# Mutating a minibinder against the deaminase TadA

The target was TadA, the tRNA(Arg) A34 adenosine deaminase from Microvirgula.

Target sequence: MSTTQPTPSDLDLLRRTVDLSHIAVSRGNKPYAALLADPRGRVVAEAHNTESTSGDPTAHAEINLIRLLKQLDSLPRKALTLYTNCQPNALCVAAILCSGISRVLYAYPHPSTDTGYSQDETIDSTRIIGPLLSVPPTPH

Starting minibinder: MSKKKTKKEKRLEEMRAEKKAFEKVLEEAEEEGLEDGEILKVEKFGGITFIGFKNAPDMKLIKKGFDEYEKKIIEEEDEE

The predicted pose of the binder on its target:
Amino acid sequence: MSTTQPTPSDLDLLRRTVDLSHIAVSRGNKPYAALLADPRGRVVAEAHNTESTSGDPTAHAEINLIRLLKQLDSLPRKALTLYTNCQPNALCVAAILCSGISRVLYAYPHPSTDTGYSQDETIDSTRIIGPLLSVPPTPH
Amino acid sequence: MSKKKTKKEKRLEEMRAEKKAFEKVLEEAEEEGLEDGEILKVEKFGGITFIGFKNAPDMKLIKKGFDEYEKKIIEEEDEE
């Protein structure tokens, strides 16, 4: 089975990230959340945006989630799937690249307006991060 | 001369701009004939496969999150 085909479990886990994003809001933060699951669909970690409550502009859901990986050292990272309600921005893509996670699903695309960089265009992370990390874009 | 924007007002502006940008992206996908639950794109980068939906199930829940956040900011007490 192709790892690019979403399963019913994938859709359920994406829905869970949307639910978690509402929890982020109830705690006074932006509506962003993420979770990690193993190949059987078992959730092994969850996180949400804490920029407003921590005062840390890098406290994105994906960053907070990746910081938990040390507590998960017994799990092979390349077998984990990261689920998030919103497409990761360039900062979060860089963090995911460092993490060893190989599969990412998002429920809706990143907006063309960003809160920490240019607002006029969708930023393609492969064009920003790829040259800096010497990682080529996926060919077509 | 208008007052400088408060921390609360800046947060509201950022949230509203972000909400508008999401609405625009979703409208553009809808104009291209994509429905909720459909894959918008698959990207491979740095050994990672990214699979993105136009709007995974429960689109109203996603928009509800932004509306609730806006309401929560408005309801906060002003701080200097």
């Amino acid at each position: 089975m192709s790892t690019t085909q979403p399963t019913p479990s994938d859709l359920d886990l994406l829905r869970r990230t949307v639910d978690l994003s509402h929890i982020a809001v109830s705690r006074g933060n932006k509506p962003y959340a993420a979770l990690l699951a193993d190949p059987r669909g078992r959730v092994v970690a969850e996180a949400h945006n804490t920029e407003s409550t921590s005062g840390d502009p890098t406290a994105h859901a994906e960053i907070n989630l990746i910081r938990l990986l040390k507590q998960l050292d017994s799990l092979p990272r390349k077998a984990l799937t990261l689920y998030t309600n919103c497409q990761p921005n360039a900062l979060c893509v860089a963090a995911i690249l460092c993490s060893g996670i190989s599969r990412v699903l998002y429920a809706y695309p990143h907006p063309s307006t960003d809160t920490g960089y240019s607002q006029d265009e969708t930023i393609d992370s492969t064009r920003i991060i790829g040259p800096l990390l010497s990682v080529p874009p996926t060919p077509h | 001369m208008s007052k400088k924007k408060t921390k609360k007002e800046k947060r509201l502006e950022e949230m509203r701009a972000e909400k508008k940008a999401f609405e625009k992206v979703l409208e553009e996908a809808e104009e291209e004939g994509l429905e909720d639950g459909e894959i918008l794109k698959v990207e491979k980068f740095g050994g990672i496969t990214f699979i993105g939906f136009k709007n995974a199930p429960d689109m109203k829940l996603i928009k509800k999150g932004f509306d609730e956040y806006e309401k929560k900011i408005i309801e906060e007490e002003d701080e200097e």

All structures and binding outcomes described here were predicted by computation, and none was measured.

## F53L

With F53L, predicted binding was stronger than for the starting design. Phe53, in a binder loop, had rested against the target's Pro6, Leu11, Leu14 and Ala107. Leucine kept Pro6, Leu14 and the backbone hydrogen bond to target Tyr106. Contacts were lost here and elsewhere, so they did not readily explain the gain. This variant became the running best.

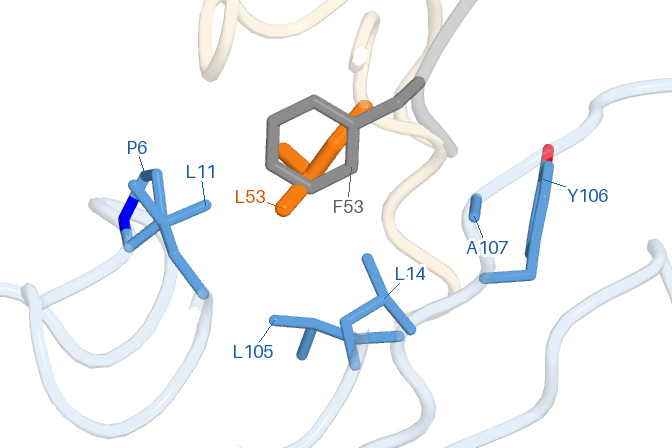
F53L, with the old side chain in gray, the new one in orange and target residues including Pro6, Leu14 and Tyr106 in blue. In every panel, a dashed line is a polar contact in that particular model; the discussion ignores those that don't recur across predictions.

## L53F+N55P

The loop variant L53F+N55P came out behind in the prediction and was dropped. The restored phenylalanine met target Pro6, Leu14 and Leu105, while binder position 55 traded a glancing contact with Leu11 for one with Ala107. Undoing F53L could have accounted for the loss, leaving the effect of proline uncertain.

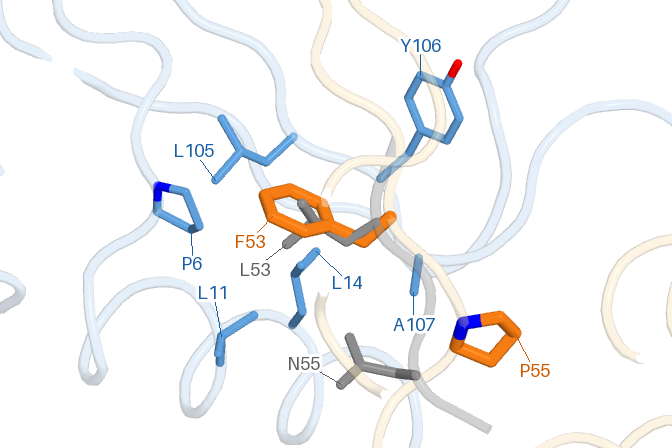
L53F+N55P near target Pro6, Leu11, Leu14, Leu105 and Ala107.

## I62Q

I62Q left predicted binding about the same. In the binder's second helix, Ile62 had touched target Val18 and Asn85. Glutamine gave up Val18 but hydrogen-bonded to both the side chain and backbone of Asn85, perhaps an even exchange of nonpolar contact for polar bonding. The running best kept isoleucine.

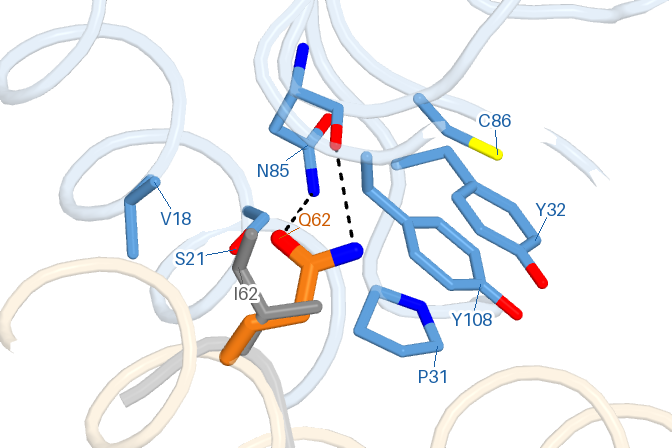
I62Q among target Val18, Ser21, Asn85 and Tyr108.

## G65V

G65V, also in the second helix, weakened predicted binding and was set aside. Glycine had only grazed target His22, Val25 and Pro31, whereas valine pressed against His22 and Val25. However, the binder's Leu61 lost its backbone hydrogen bond to His22, and its Glu14 lost a salt bridge to target Lys30. Farther away, target Asp124 gained a salt bridge with binder Lys41 but also a like-charged neighbor, Glu43. The added bulk may have disturbed how this particular design sat.

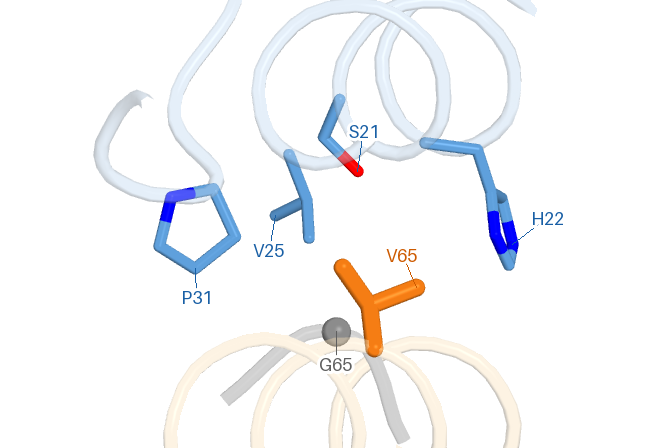
G65V facing target Ser21, His22, Val25 and Pro31.

## L53I

The L53I variant came out level with the running best in the prediction, and Leu53 stayed. Isoleucine preserved the loop's contacts with target Pro6 and Leu14, along with the backbone bond to Tyr106. This patch appeared to accept either branching pattern in a medium-sized aliphatic side chain.

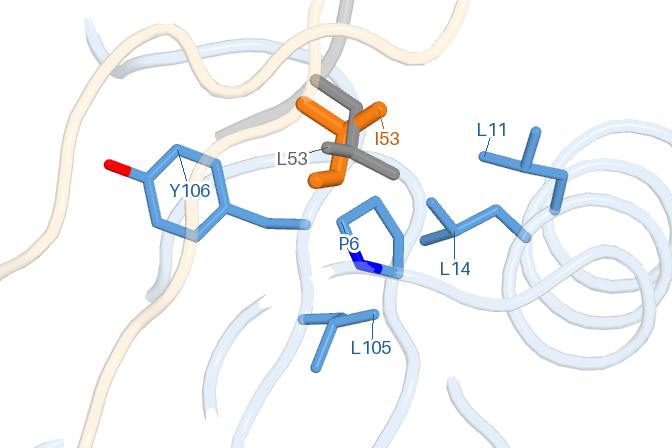
L53I beside target Pro6, Leu14 and Tyr106.

## T49Y+K72M

Combining T49Y+K72M made no appreciable difference to predicted binding, and neither mutation was kept. Position 49, in the binder's second strand, bonded to target Ser102 and Val104 through its backbone, so tyrosine could preserve that pairing while reaching Thr4. In the second helix, Lys72 had lain against target Val25 and Ser26, whereas methionine met Gly28.

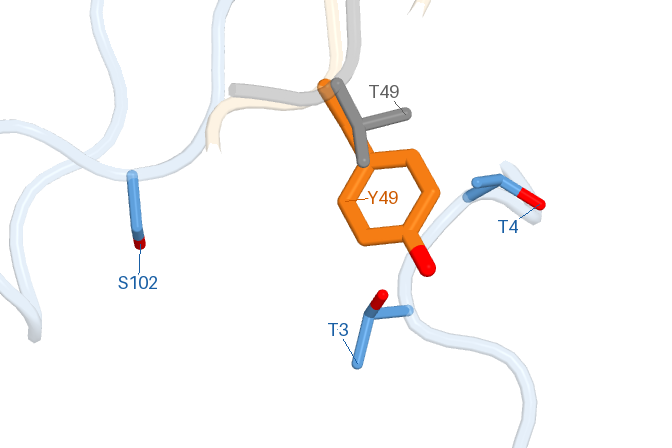
T49Y with target Thr3, Thr4 and Ser102.

## E14F

After E14F, predicted binding was essentially unchanged. Glu14, in the binder's first helix, had formed a salt bridge with target Lys30, and phenylalanine found no lasting partner. That bridge therefore seemed dispensable, as ion pairs often are when water competes for both charges. The running best retained Glu14.

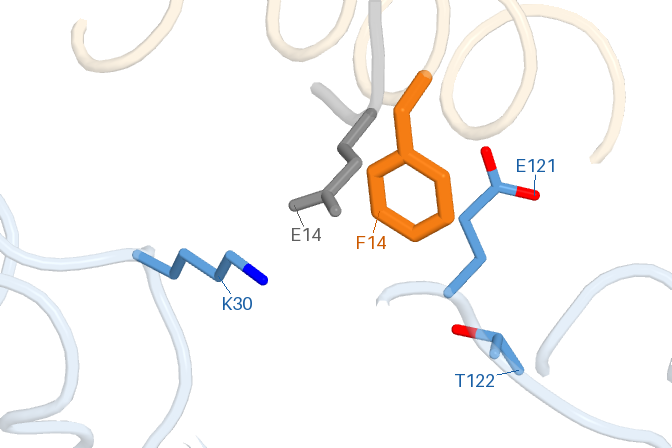
E14F near target Lys30, Glu121 and Thr122.

## F66E

F66E made predicted binding far weaker and was discarded. From the binder's second helix, Phe66 had leaned on target Pro31 and Tyr32. Glutamate held no consistent contact, the binder shifted on the target, and binder Glu68 lost its hydrogen bond to target His22. A carboxylate is costly to remove from water, which probably made it a poor partner for those rings.

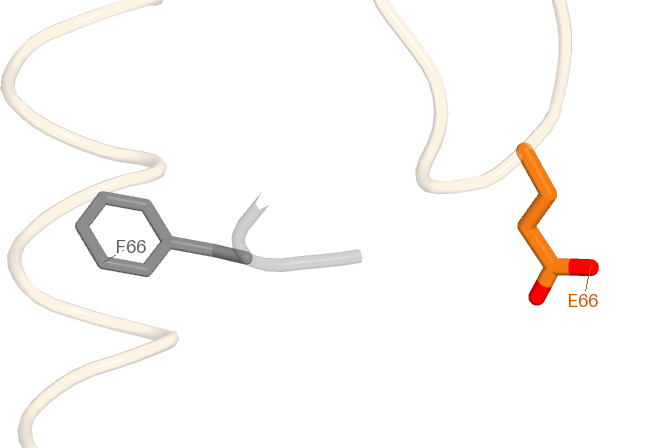
F66E, with the old binder laid onto the new pose and no target residue near enough to draw.

## F66Y

With F66Y, the prediction was about even. Tyrosine kept the ring contacts with target Pro31 and Tyr32 and added hydrogen bonds to Tyr32 and Tyr108. These brought no evident advantage, possibly because the hydroxyl had to give up bonds to water to make them. Phe66 remained in the running best.

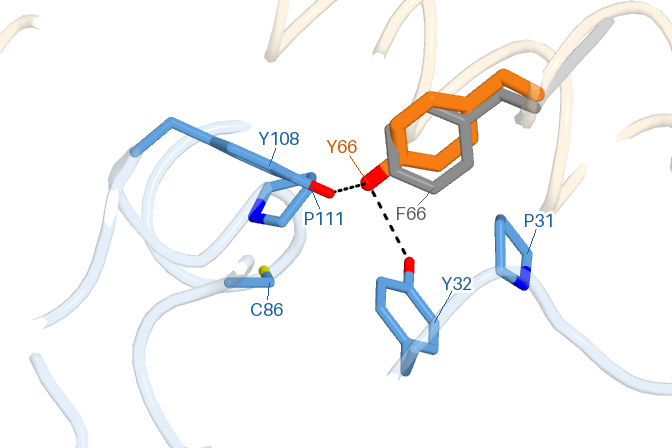
F66Y among target Pro31, Tyr32 and Tyr108.

## I39V+F50W

The I39V+F50W variant roughly matched the running best in predicted binding and was not carried forward. Valine at binder loop position 39 still touched target Pro6. In the second strand, tryptophan retained phenylalanine's contacts with target Val93 and Val104 and extended to Ile96 and Leu97. Wider hydrophobic coverage gave no net benefit, although the two mutations could have offset each other.

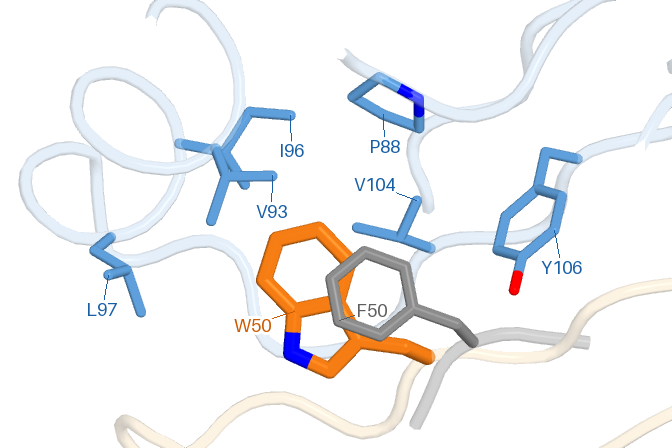
F50W beside target Val93, Ile96, Leu97 and Val104.

## F66M

Predicted binding held steady with F66M, and the running best stayed as it was. Methionine only brushed target Pro31 and Tyr32, where phenylalanine had made fuller contact. Taken with the tyrosine and glutamate variants, this suggested that binder position 66 needed a sizable, uncharged, mostly nonpolar side chain, though not necessarily a ring.

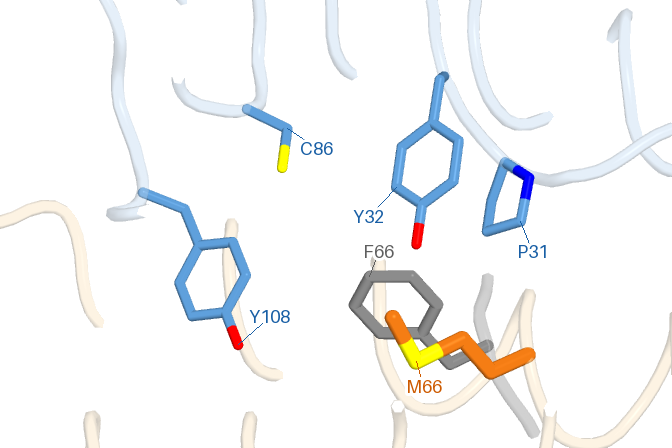
F66M near target Pro31, Tyr32, Cys86 and Tyr108.

## F22L+Y69D

F22L+Y69D came out far behind in the prediction and was dropped. In the binder's first helix, Leu22 still touched target Tyr108 but lacked the backbone hydrogen bond that Phe22 had made. In the second helix, Tyr69 had spanned target Val25, Asn29, Lys30 and Pro31 and hydrogen-bonded to Ser52. The short, charged aspartate reached only Val25 and His22, forming a hydrogen bond with the latter. Binder Phe66 also lost contact with target Tyr32. Removing the broad tyrosine surface was a plausible cause, but neither mutation was tested alone.

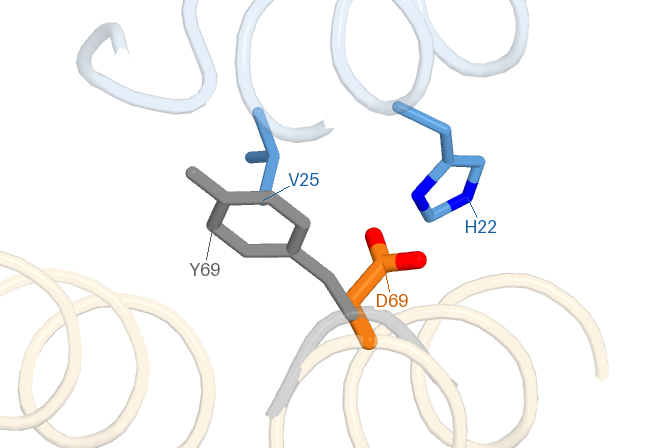
Y69D with target His22 and Val25, the old binder laid onto the new pose.

## D58I

D58I strengthened predicted binding and joined F53L in the running best. Asp58, in the binder's second helix, had touched target Val18 and formed a salt bridge with Arg15. Isoleucine gave up both interactions yet still lay against Arg15, whose side chain has a nonpolar stretch that may have suited it. Elsewhere, binder Ile39, Ile51 and Lys54 picked up target Gln5, Arg103 and Pro109, respectively, so some of the benefit could have arisen away from the mutation.

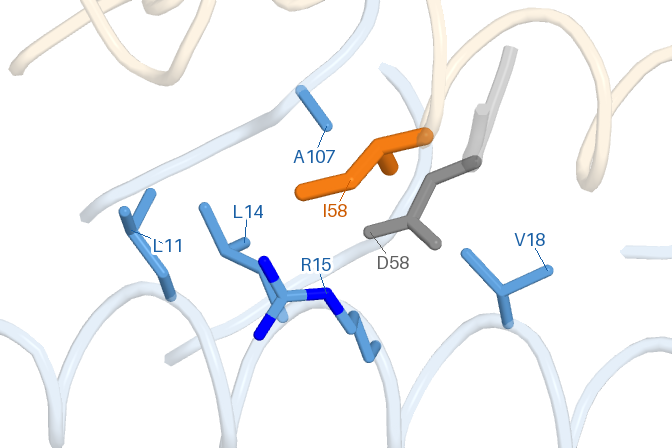
D58I among target Leu14, Arg15, Val18 and Ala107.

## I51V

Shortening a side chain in the second strand with I51V had little effect on predicted binding. Valine lost target Arg103 but kept Thr4, Leu105 and the backbone bonds to Val104 and Tyr106. Both residues are beta-branched and suit strands, which probably helped preserve the pairing. The running best kept Ile51.

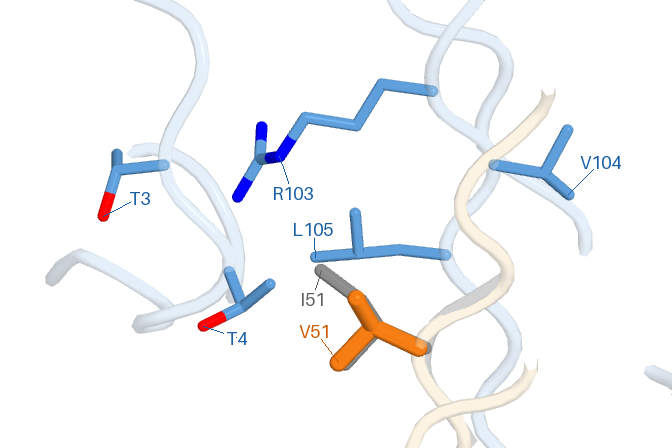
I51V alongside target Thr4, Arg103, Val104 and Leu105.

## V25L

Predicted binding was weaker with V25L, in the binder's first helix, so valine stayed. Leucine met the same target residues, Tyr108, Pro109 and Pro111. Elsewhere, binder Phe45 gained target Val93, but Lys54 lost Pro109 and Glu68 lost the target's own Val25. The local contacts did not explain the result, though the longer side chain may have nudged the binder out of position.

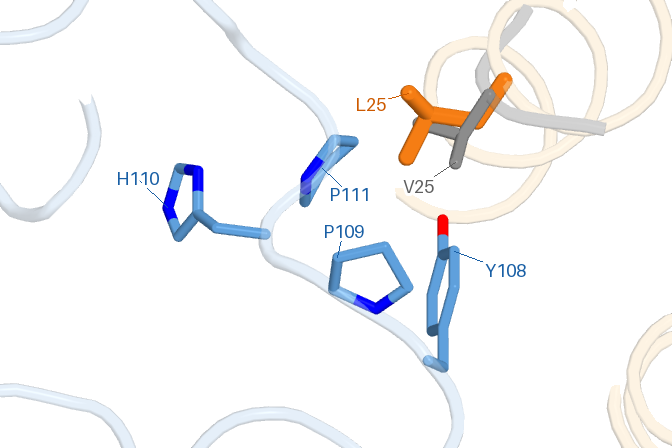
Binder V25L against target Tyr108, Pro109, His110 and Pro111.

## I62Q+G65V

The I62Q+G65V variant came out ahead in the prediction and became the running best. Where Ile62 had touched target Val18 and Asn85, glutamine lay against Val18 and Tyr108 and hydrogen-bonded to Ser21 and Asn85. About a helical turn away, Val65 replaced glycine's faint contacts with fuller ones to target Ser21, His22 and Val25. The binder's first helix adjusted too: Arg11 bonded to the backbone of target Gly28, Glu18 switched its hydrogen bond from target His110 to Tyr32, and Phe22 lost its backbone bond to Tyr108.

Separately, I62Q had been neutral and G65V unfavorable, so the two may have helped each other fit around Ser21. Those single variants lacked D58I, however, and the changed background could also have mattered.

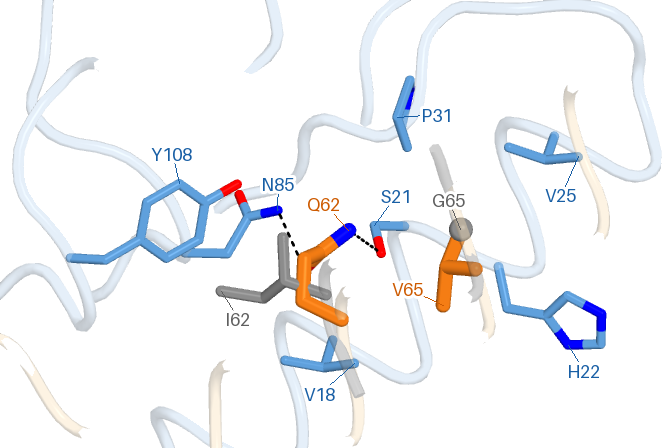
I62Q+G65V facing target Val18, Ser21, His22, Val25, Asn85 and Tyr108.

## The final design and what the target favored

The best design overall carried F53L+D58I+I62Q+G65V. Its predicted binding was far stronger than that of the starting design, and its interface was modelled with confidence.

Final sequence: MSKKKTKKEKRLEEMRAEKKAFEKVLEEAEEEGLEDGEILKVEKFGGITFIGLKNAPIMKLQKKVFDEYEKKIIEEEDEE

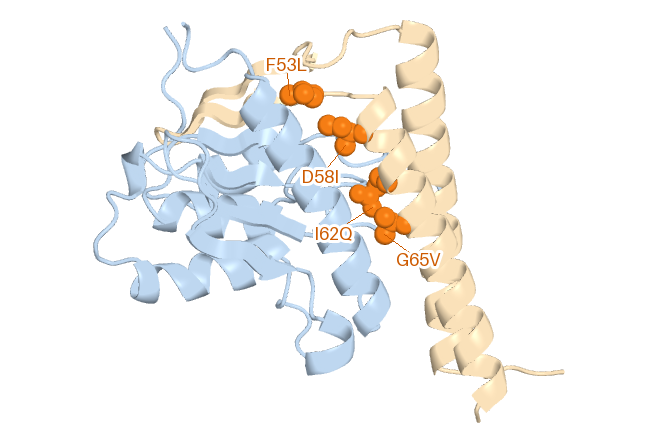
The whole final complex, with the target in pale blue, the binder in pale orange and side chains that differ from the start as orange spheres.

The predictions favored a binder whose backbone, at positions 49, 51, 53 and 55, paired with the target's Ser102 to Ala107 stretch, while Ile48 and Phe50 covered the hydrophobic surface around target Val93, Ile96 and Leu97. Larger aromatics at 49 and 50, each tried alongside another mutation, added nothing evident. Position 51 accepted isoleucine or valine, and position 53 did best with leucine or isoleucine.

Along the binder's second helix, the predictions preferred isoleucine to a salt-bridging aspartate at 58 and, in that setting, hydrogen-bonding glutamine at 62 together with valine at 65. Near target Pro31, they favored phenylalanine, tyrosine or methionine at 66. In the first helix, they favored compact valine at 25, facing target Pro109 and Pro111, and were indifferent to the salt bridge at 14.

The changes to avoid, by these predictions, were a negative charge at 66, leucine at 25, replacing the aromatics at 22 and 69 together with leucine and aspartate, and introducing Val65 without the accompanying mutations in its helix.